Mutating an antibody Fv against 40S ribosomal protein S7

The target is eukaryotic 40S ribosomal protein S7: MSAAVKVLSANPTELELQVAQAFIDLEANSDLKAELRPLQFKSVKEIEVSGNKKAIVILVPVSLLSAYHKVQIRLTRELEKKFPDQHVVFLAERRILPKPARGSRLGQKRPKSRTLTAVHEKILDDLVFPTEIVGKRVRYCVGGNKIAKVLLDSKDSTNIDYKLETFQSIYQKLTGKQVVFEIPSKTL

The starting Fv, numbered sequentially along its heavy (H:) and light (L:) chains, while target residues take no prefix: VH: QVHLVQSGAEVKKPGASVKVSCKASGYTFTKRGIHWVRQAPGQRLEWMGWIFLKIGATRYSQKFQDRVTITRDTSASTAYMELSSLRSEDTAVYYCALRTRDDWSSGFDIWGQGTMVTVSS VL: DIVMTQSPDSLAVSLGERATINCKSSQNPYIFILGKSVLAWYQQKPGQPPKLLFYWASTRASGVPDRFSGSGSGTDFTLTISSLQAEDVAVYYCHQEGERSLTFGGGTKVEIK

Predicted structure:
């Protein structure tokens, strides 16, 4: 099976083909064949994050997101073995529709799911999977800056706790918003 | 510096096949997709397919998939495009092209000189 | 499948005057994670392969004169030649990559009036 079948981009980069080949190799050489067979991705972007770290961000169709979730923990670990200096992160591609002009009589109402706020919230959900967000609060700092504090469920948090700084950097680069992820103490 | 050099012009009869070569020189050729694009006289550019020389992965446009085969010779740094069952409407200039940037910049910044293929009785 | 529509089909412009070429895509080429509209422009002179002018809609390729500019957002994109020169007589194409295929516009021929 050719690696080209895994990438939806018409003119793939070398990195996209390397990731596509990794999907094919894992499909052939592991017990994940059934779970990986239907998976495809749109694109791959290497993003520099805080410090000397890099992240491989894999952009997937929203229609395949549930299929990705079934295998994502193992797939992430296997991909990080193949790309050992980089964290692997999955995001679903979502479009943001513009806010209708005030007083417009000709615009169709847009779904809430296509608003800037809703898409940014879904990015947070994608970043921290399989961990769930249990709370979010905004801290207003001296000087007018604000930081969203996002509280994560401690259950399953060991799957992502080594990447929290990476998630914060990616979110800031994609949305311009500052976020801090926190995992409450298990003794609370 | 990357260069793409194509084989010379060809004249073919209907029903025949043509095989056009594209020799890549420079240090990026194995790490990029080589694309094939054709242009009939006075017509728009049409994408036919691509090949990555290093791994041999290919993709064909739906229009040409039944008649086009793209192959490679890695030791010669050469891609080949073969079009079978030629018709008069296949008369065109055939280009190979690549993108030297390995990102989503889209567009091809390196083109071969083109190969005129004429199909006539 | 992506349909790319250029207008006008041909354009006659006096030397030193502005030429404006439009491209409309049936699919928005904006990529959120990249922050760019992934659209390219080419110039093609008779007997020559196409020459890349712009990528990411507005990013100038190497060696392209300052009188050329690319702009646009959403599905509507524009190539502008601020002061037409004799060497700018050519056919201009826009280009977009879709899922598993690549599409070129129909072209706009620019001539001296």
């Amino acid at each position: 099976m050719s690696a080209a079948v895994k990438v939806l981009s018409a003119n793939p980069t070398e990195l996209e083909l390397q990731v596509a080949q990794a999907f094919i190799d894992l499909e052939a050489n592991s017990d994940l064949k059934a779970e990986l067979r239907p998976l495809q991705f749109k694109s791959v972007k290497e993003i520099e994050v805080s410090g000397n770290k890099k992240a491989i961000v894999i952009l997937v169709p929203v229609s395949l997101l549930s299929a990705y979730h079934k295998v994502q923990i193992r797939l992430t670990r296997e991909l990080e073995k193949k790309f050992p200096d980089q964290h692997v992160v999955f995001l679903a591609e979502r479009r943001i529709l513009p806010k209708p002009a005030r007083g417009s009589r000709l615009g169709q109402k847009r779904p809430k799911s296509r608003t800037l706020t809703a898409v940014h919230e879904k990015i947070l959900d994608d970043l921290v999977f399989p961990t769930e967000i249990v709370g979010k609060r905004v801290r207003y700092c001296v000087g007018g800056n604000k930081i969203a504090k996002v509280l994560l469920d401690s259950k399953d948090s060991t799957n992502i706790d080594y990447k929290l700084e990476t998630f914060q950097s990616i979110y800031q680069k994609l949305t311009g918003k500052q976020v801090v992820f926190e995992i409450p103490s298990k003794t609370l | 510096q990357v260069h793409l050099v194509q084989s010379g012009a060809e004249v073919k009869k209907p029903g025949a096949s043509v095989k056009v070569s594209c020799k890549a020189s420079g240090y990026t050729f194995t790490k990029r997709g080589i694309h094939w694009v054709r242009q009939a006289p006075g017509q728009r550019l049409e994408w036919m397919g691509w090949i990555f020389l290093k791994i041999g992965a290919t993709r064909y446009s739906q229009k040409f998939q039944d008649r086009v085969t793209i192959t490679r010779d890695t030791s010669a740094s050469t891609a080949y495009m073969e079009l079978s069952s030629l018709r008069s409407e296949d008369t065109a200039v055939y280009y190979c092209a690549l993108r030297t940037r390995d990102d989503w910049s889209s567009g091809f910044d390196i083109w071969g000189q083109g190969t005129m293929v004429t199909v006539s009785s | 499948d992506i349909v790319m529509t250029q207008s006008p089909d041909s354009l006659a412009v006096s030397l030193g005057e502005r030429a404006t070429i439009n491209c409309k895509s049936s699919q928005n080429p904006y990529i959120f994670i990249l922050g760019k509209s992934v659209l390219a422009w080419y110039q093609q002179k008779p007997g020559q392969p196409p020459k890349l002018l712009f990528y990411w809609a507005s990013t100038r390729a190497s060696g392209v004169p300052d009188r050329f500019s690319g702009s646009g957002s959403g599905t509507d994109f524009t190539l502008t030649i601020s002061s037409l020169q004799a060497e700018d007589v050519a056919v201009y194409y826009c280009h977009q990559e879709g899922e598993r295929s690549l599409t070129f516009g129909g072209g706009t021929k620019v001539e001296i009036k």

Nothing here is measured in an experiment: all structures and binding effects are computed predictions.

1. L:I31, in CDR-L1, only grazes E93. Is it true that L:I31→H would leave binding unaffected?

Prediction: No, binding would rise, and the mutation enters the working design. The histidine hydrogen-bonds to S43 on a target strand, which probably makes a polar ring more useful here than a hydrocarbon. Elsewhere, H:I55 settles against L17 and H:D103 gains a salt bridge to K45.

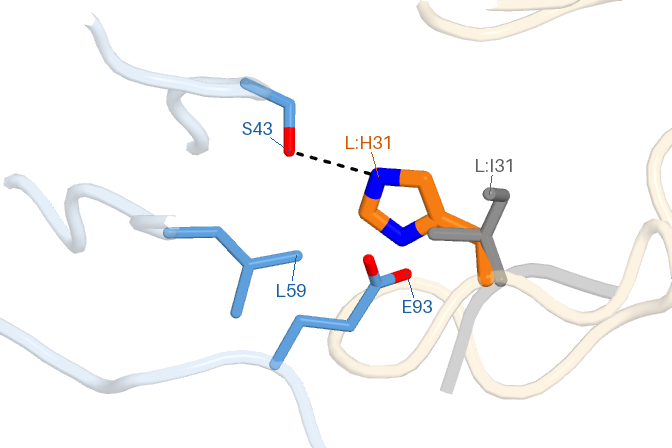
L:I31→H, with the old side chain in gray, the new one in orange, and target residues S43, L59 and E93 in blue. The close-ups each come from a single predicted structure, whose polar contacts are dashed; the description keeps to bonds found in a majority of the models.

2. H:D102, in CDR-H3, rests against T13 and E14 and hydrogen-bonds to the E14 backbone. L:R100, in CDR-L3, bonds to the backbones of V5 and L8. With H:D102→P and L:R100→F, is binding tightened or loosened?

Prediction: Greatly loosened, by the look of it, so neither is kept. No reliable bound structure emerges. Both substitutions remove hydrogen-bonding groups, but their effects cannot be separated.

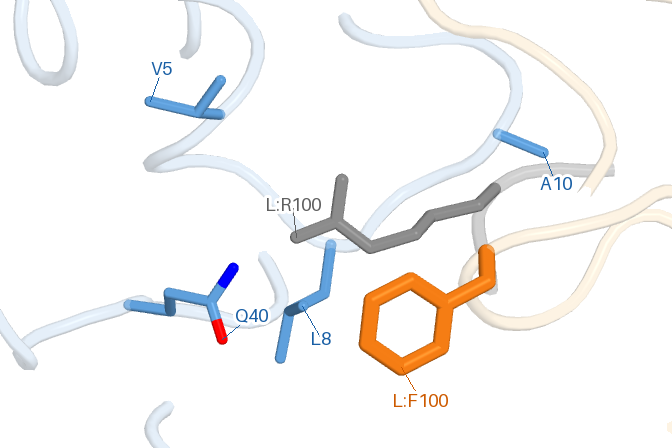
L:R100→F, with target residues V5, L8, A10 and Q40.

3. The negative charge of H:D102 lies close to that of E14. Suppose H:D102→R alone were introduced. What would happen to binding?

Prediction: It would probably weaken sharply, and the aspartate stays. The complex is too uncertain to read contacts from. Charge alone would favor arginine, so perhaps the loop needs the aspartate's small size or its bond to the target backbone.

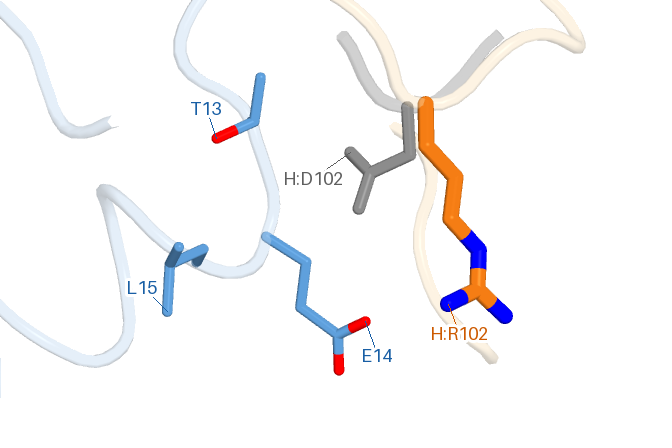
H:D102→R, with target residues T13, E14 and L15.

4. L:E97, in CDR-L3, lies against N11 and hydrogen-bonds to it. Would L:E97→V hurt the binder's grip?

Prediction: Yes, it would weaken binding, and it is set aside. Valine still touches N11 but cannot supply the hydrogen bond, a likely cause of the drop. H:W50 also loses contact with A4, H:I55 with L17, and H:W104 with V44.

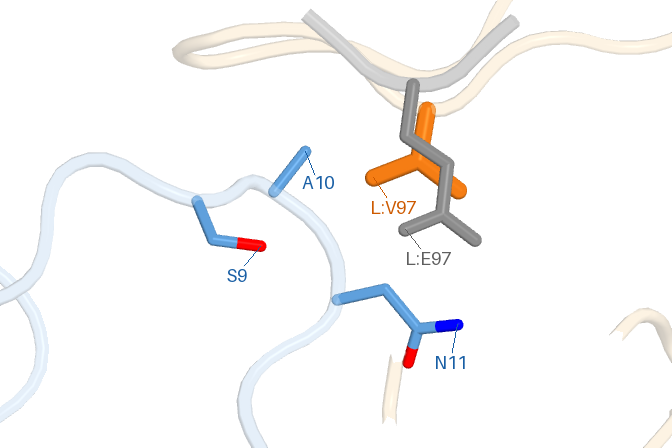
L:E97→V, with target residues S9, A10 and N11.

5. H:R99, in CDR-H3, hydrogen-bonds to the backbone and side chain of N11, while L:V38, in CDR-L1, has no lasting target contact. Does pairing H:R99→S with L:V38→L weaken or strengthen the association?

Prediction: It strengthens it, and both join the working design. Serine keeps a bond to N11, and the leucine stays off the target. H:R32 now bonds to N11 and the backbones of N11 and P12, while H:D102 loses its contacts with T13 and the like-charged E14. The smaller serine may make room for this rearrangement, though neither mutation is tested alone.

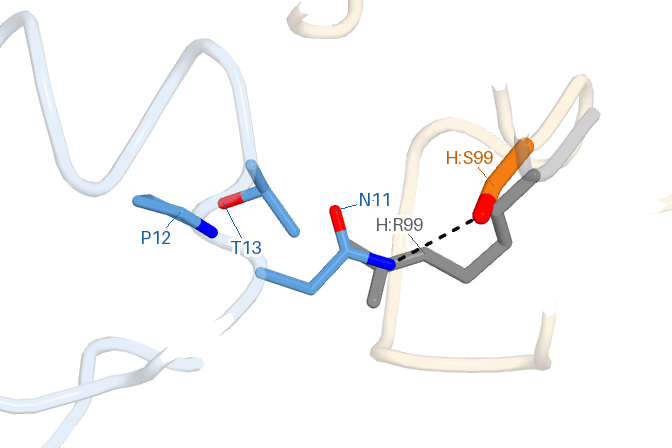
H:R99→S, with target residues N11, P12 and T13.

6. H:R32, in CDR-H1, touches T13 besides bonding to N11 and P12. L:F32, in CDR-L1, nestles against L59, E93, V119 and I123. Is it true that H:R32→Y with L:F32→Y would leave binding unaffected?

Prediction: No, binding would drop steeply, and the pair is discarded. H:Y32 makes no stable contact, L:Y32 retains only L59 and E93, and H:S99 loses its bond to N11. The cost could come from lost hydrogen bonds, a hydroxyl facing nonpolar residues, or both.

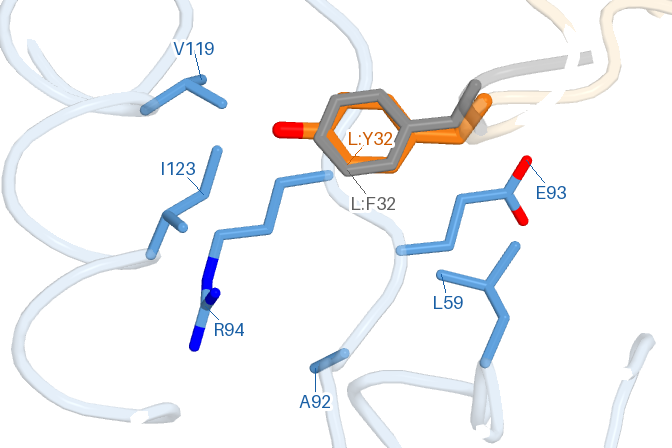
L:F32→Y, with target residues including L59, E93, V119 and I123.

7. H:W50, in CDR-H2, presses against A4, P12 and L17 and bonds to the A10 backbone. L:G98, in CDR-L3, shares a main-chain hydrogen bond with A10. With H:W50→E and L:G98→L, is binding tightened or loosened?

Prediction: Much loosened, it seems, and the working design stands. No dependable pose is found. Glutamate would put a charge against a nonpolar patch, and leucine might crowd the backbone pairing, so either could be responsible.

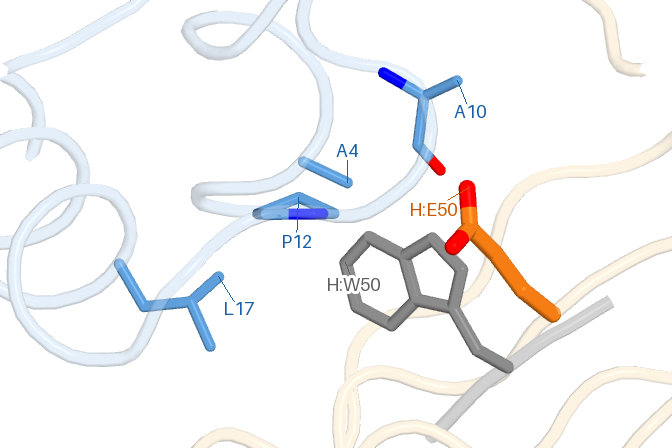
H:W50→E, with target residues A4, A10, P12 and L17.

8. L:E97 still holds its hydrogen bond to N11. Suppose L:E97→S were introduced. What would happen to binding?

Prediction: It would probably weaken, so glutamate remains. Serine only brushes A10 and N11, and L:F32 loses V119. Taken with the valine result, this suggests that the position needs both a hydrogen-bonding group and the length to reach N11.

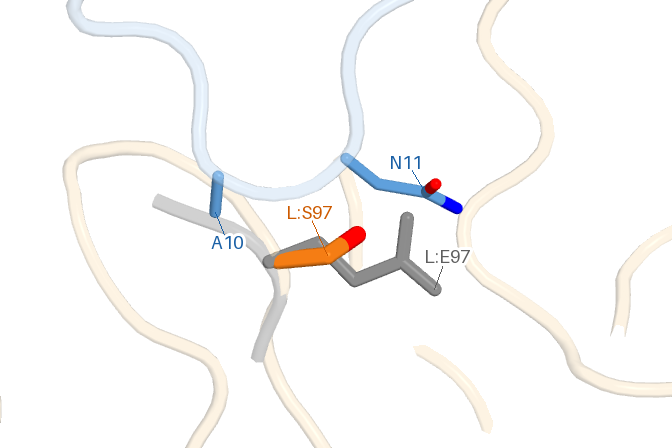
L:E97→S, with target residues A10 and N11.

9. L:Y30, in CDR-L1, makes only glancing contact with E93. Would L:Y30→H hurt the binder's grip?

Prediction: No, binding should hold steady, and the mutation is not adopted. Histidine skims E93 just as lightly, so neither ring seems to contribute much.

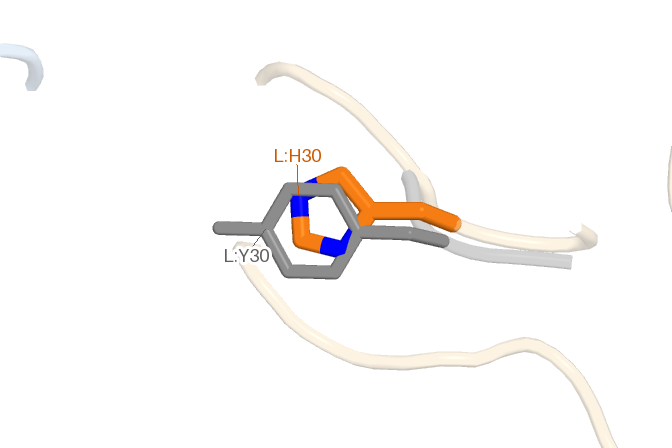
L:Y30→H, with no target residue near enough to draw.

10. L:I33, in CDR-L1, sits against the strand residues K45, V57 and L59 and the helix residue L174. Does L:I33→F weaken or strengthen the association?

Prediction: It strengthens it greatly, and the working design takes it on. Phenylalanine keeps those contacts and adds S43 and V44, probably because its broad ring covers this largely nonpolar surface more fully. New hydrogen bonds link H:T58 to S2, H:R59 to A10 and H:W104 to S43, although H:S99 loses its bond to N11 and L:F32 leaves V119 and I123.

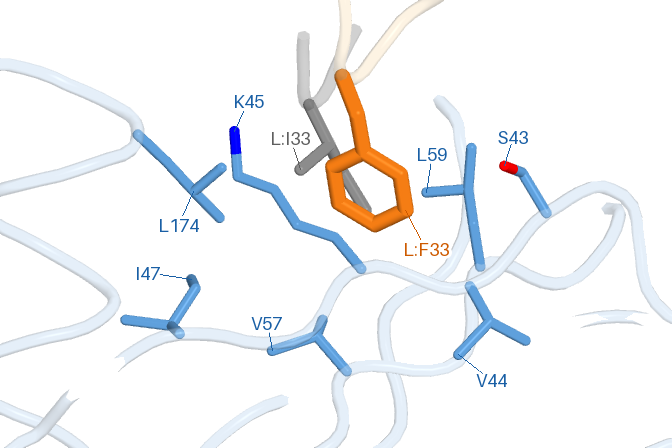
L:I33→F, with target residues including S43, V44, K45, V57, L59 and L174.

11. H:T30, in CDR-H1, scarcely reaches E14, and L:R100 shares a main-chain hydrogen bond with L8. Is it true that H:T30→V with L:R100→K would leave binding unaffected?

Prediction: Yes, essentially unaffected, and neither is carried forward. Valine makes no persistent contact. Lysine preserves the L8 bond, as expected of a bond made through the backbone.

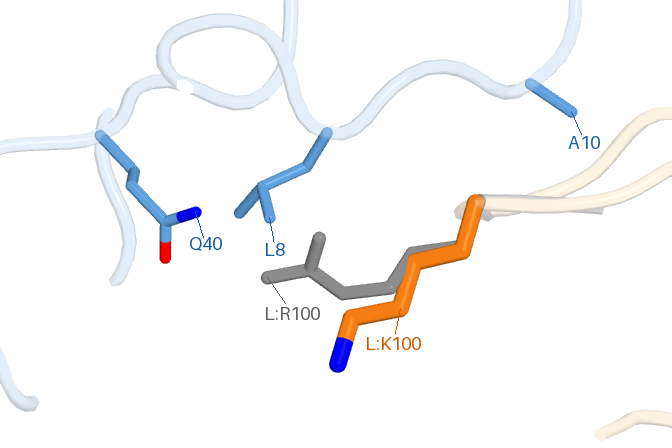
L:R100→K, with target residues L8, A10 and Q40.

12. In CDR-H2, H:A57 lightly touches S2 and L17, while H:R59 bonds to the backbones of A4, V7, S9 and A10. With H:A57→V and H:R59→K, is binding tightened or loosened?

Prediction: Seemingly neither, so the working design is unchanged. Valine grazes S2, A4 and L17, and lysine loses the arginine's hydrogen bonds. New contacts of L:F32 with L91 and L:E99 with L8 may compensate, but the contacts do not clearly explain the tolerance.

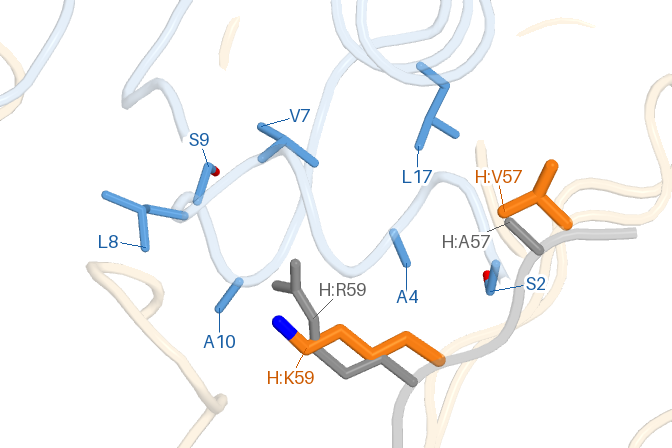
H:A57→V and H:R59→K, with target residues including S2, A4, V7, S9, A10 and L17.

13. H:F52, in CDR-H2, leans on the helix residue L17. Suppose H:F52→Q were introduced. What would happen to binding?

Prediction: Probably little change at all, and phenylalanine stays. Glutamine also lies against L17, suggesting that this contact needs no aromatic ring. Elsewhere, H:D102 nears the like charge of E14, and L:F32 picks up L91.

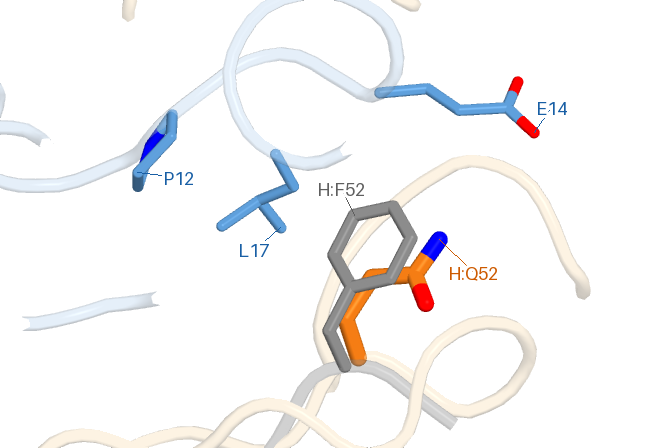
H:F52→Q, with target residues P12, E14 and L17.

14. H:T58, in CDR-H2, hydrogen-bonds to S2 through its own backbone. Would H:T58→W hurt the binder's grip?

Prediction: No, binding should stay about level, and threonine is retained. Tryptophan keeps the bond and rests on S2, while H:I55 gains contact with E14. Extra contact at a presumably flexible chain end may be worth little.

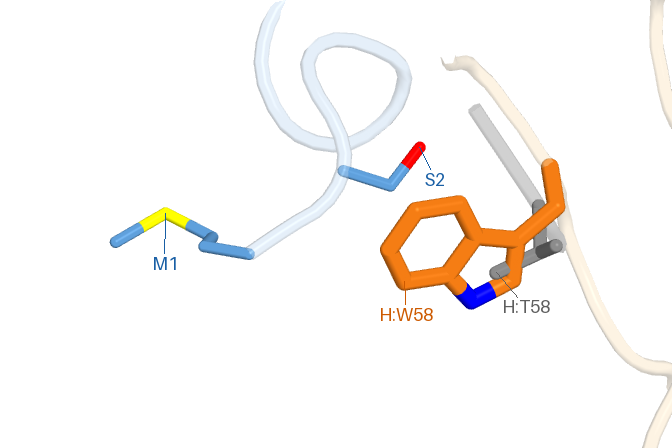
H:T58→W, with target residues M1 and S2.

The best design carries L:I31→H, H:R99→S, L:V38→L and L:I33→F, and is predicted to bind far better than the starting Fv: VH: QVHLVQSGAEVKKPGASVKVSCKASGYTFTKRGIHWVRQAPGQRLEWMGWIFLKIGATRYSQKFQDRVTITRDTSASTAYMELSSLRSEDTAVYYCALSTRDDWSSGFDIWGQGTMVTVSS VL: DIVMTQSPDSLAVSLGERATINCKSSQNPYHFFLGKSLLAWYQQKPGQPPKLLFYWASTRASGVPDRFSGSGSGTDFTLTISSLQAEDVAVYYCHQEGERSLTFGGGTKVEIK

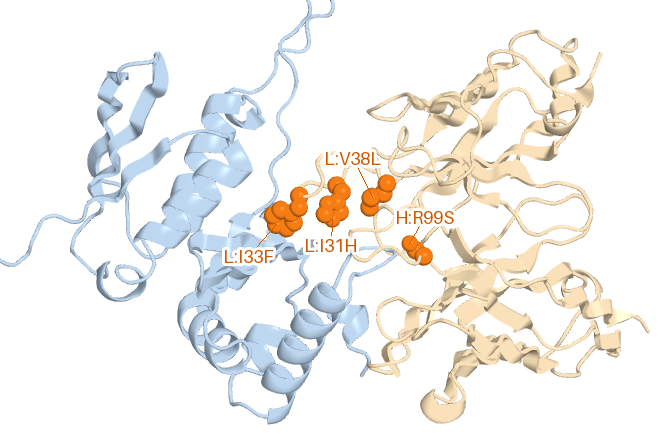
The whole final complex, with the target in pale blue, the binder in pale orange, and side chains that differ from the start as orange spheres.

The predictions favor a binder that holds two areas of this target. On the strands and nearby L174, they favor a broad nonpolar ring at L:F33 and a hydrogen-bond partner for S43 at L:H31, with the aromatic L:F32 and H:W104 alongside. On the N-terminal loop, they favor polar groups around N11: the long side chain of L:E97, together with H:R32 and H:H35. The small H:S99 is favored too, though only tested with L:L38. H:W50 covers A4, P12 and L17, while L:G98, L:R100 and H:R59 bond to the loop's backbone.

The predictions disfavor shortening L:E97 and, at least while H:R99 is present, placing arginine at H:D102. Paired mutations also counsel caution at H:R32, L:F32, H:W50, L:G98 and L:R100, without singling out any one. Similar replacements at H:A57, H:R59 and L:R100, like the changes tried at H:T30, H:F52, H:T58 and L:Y30, leave predicted binding about the same.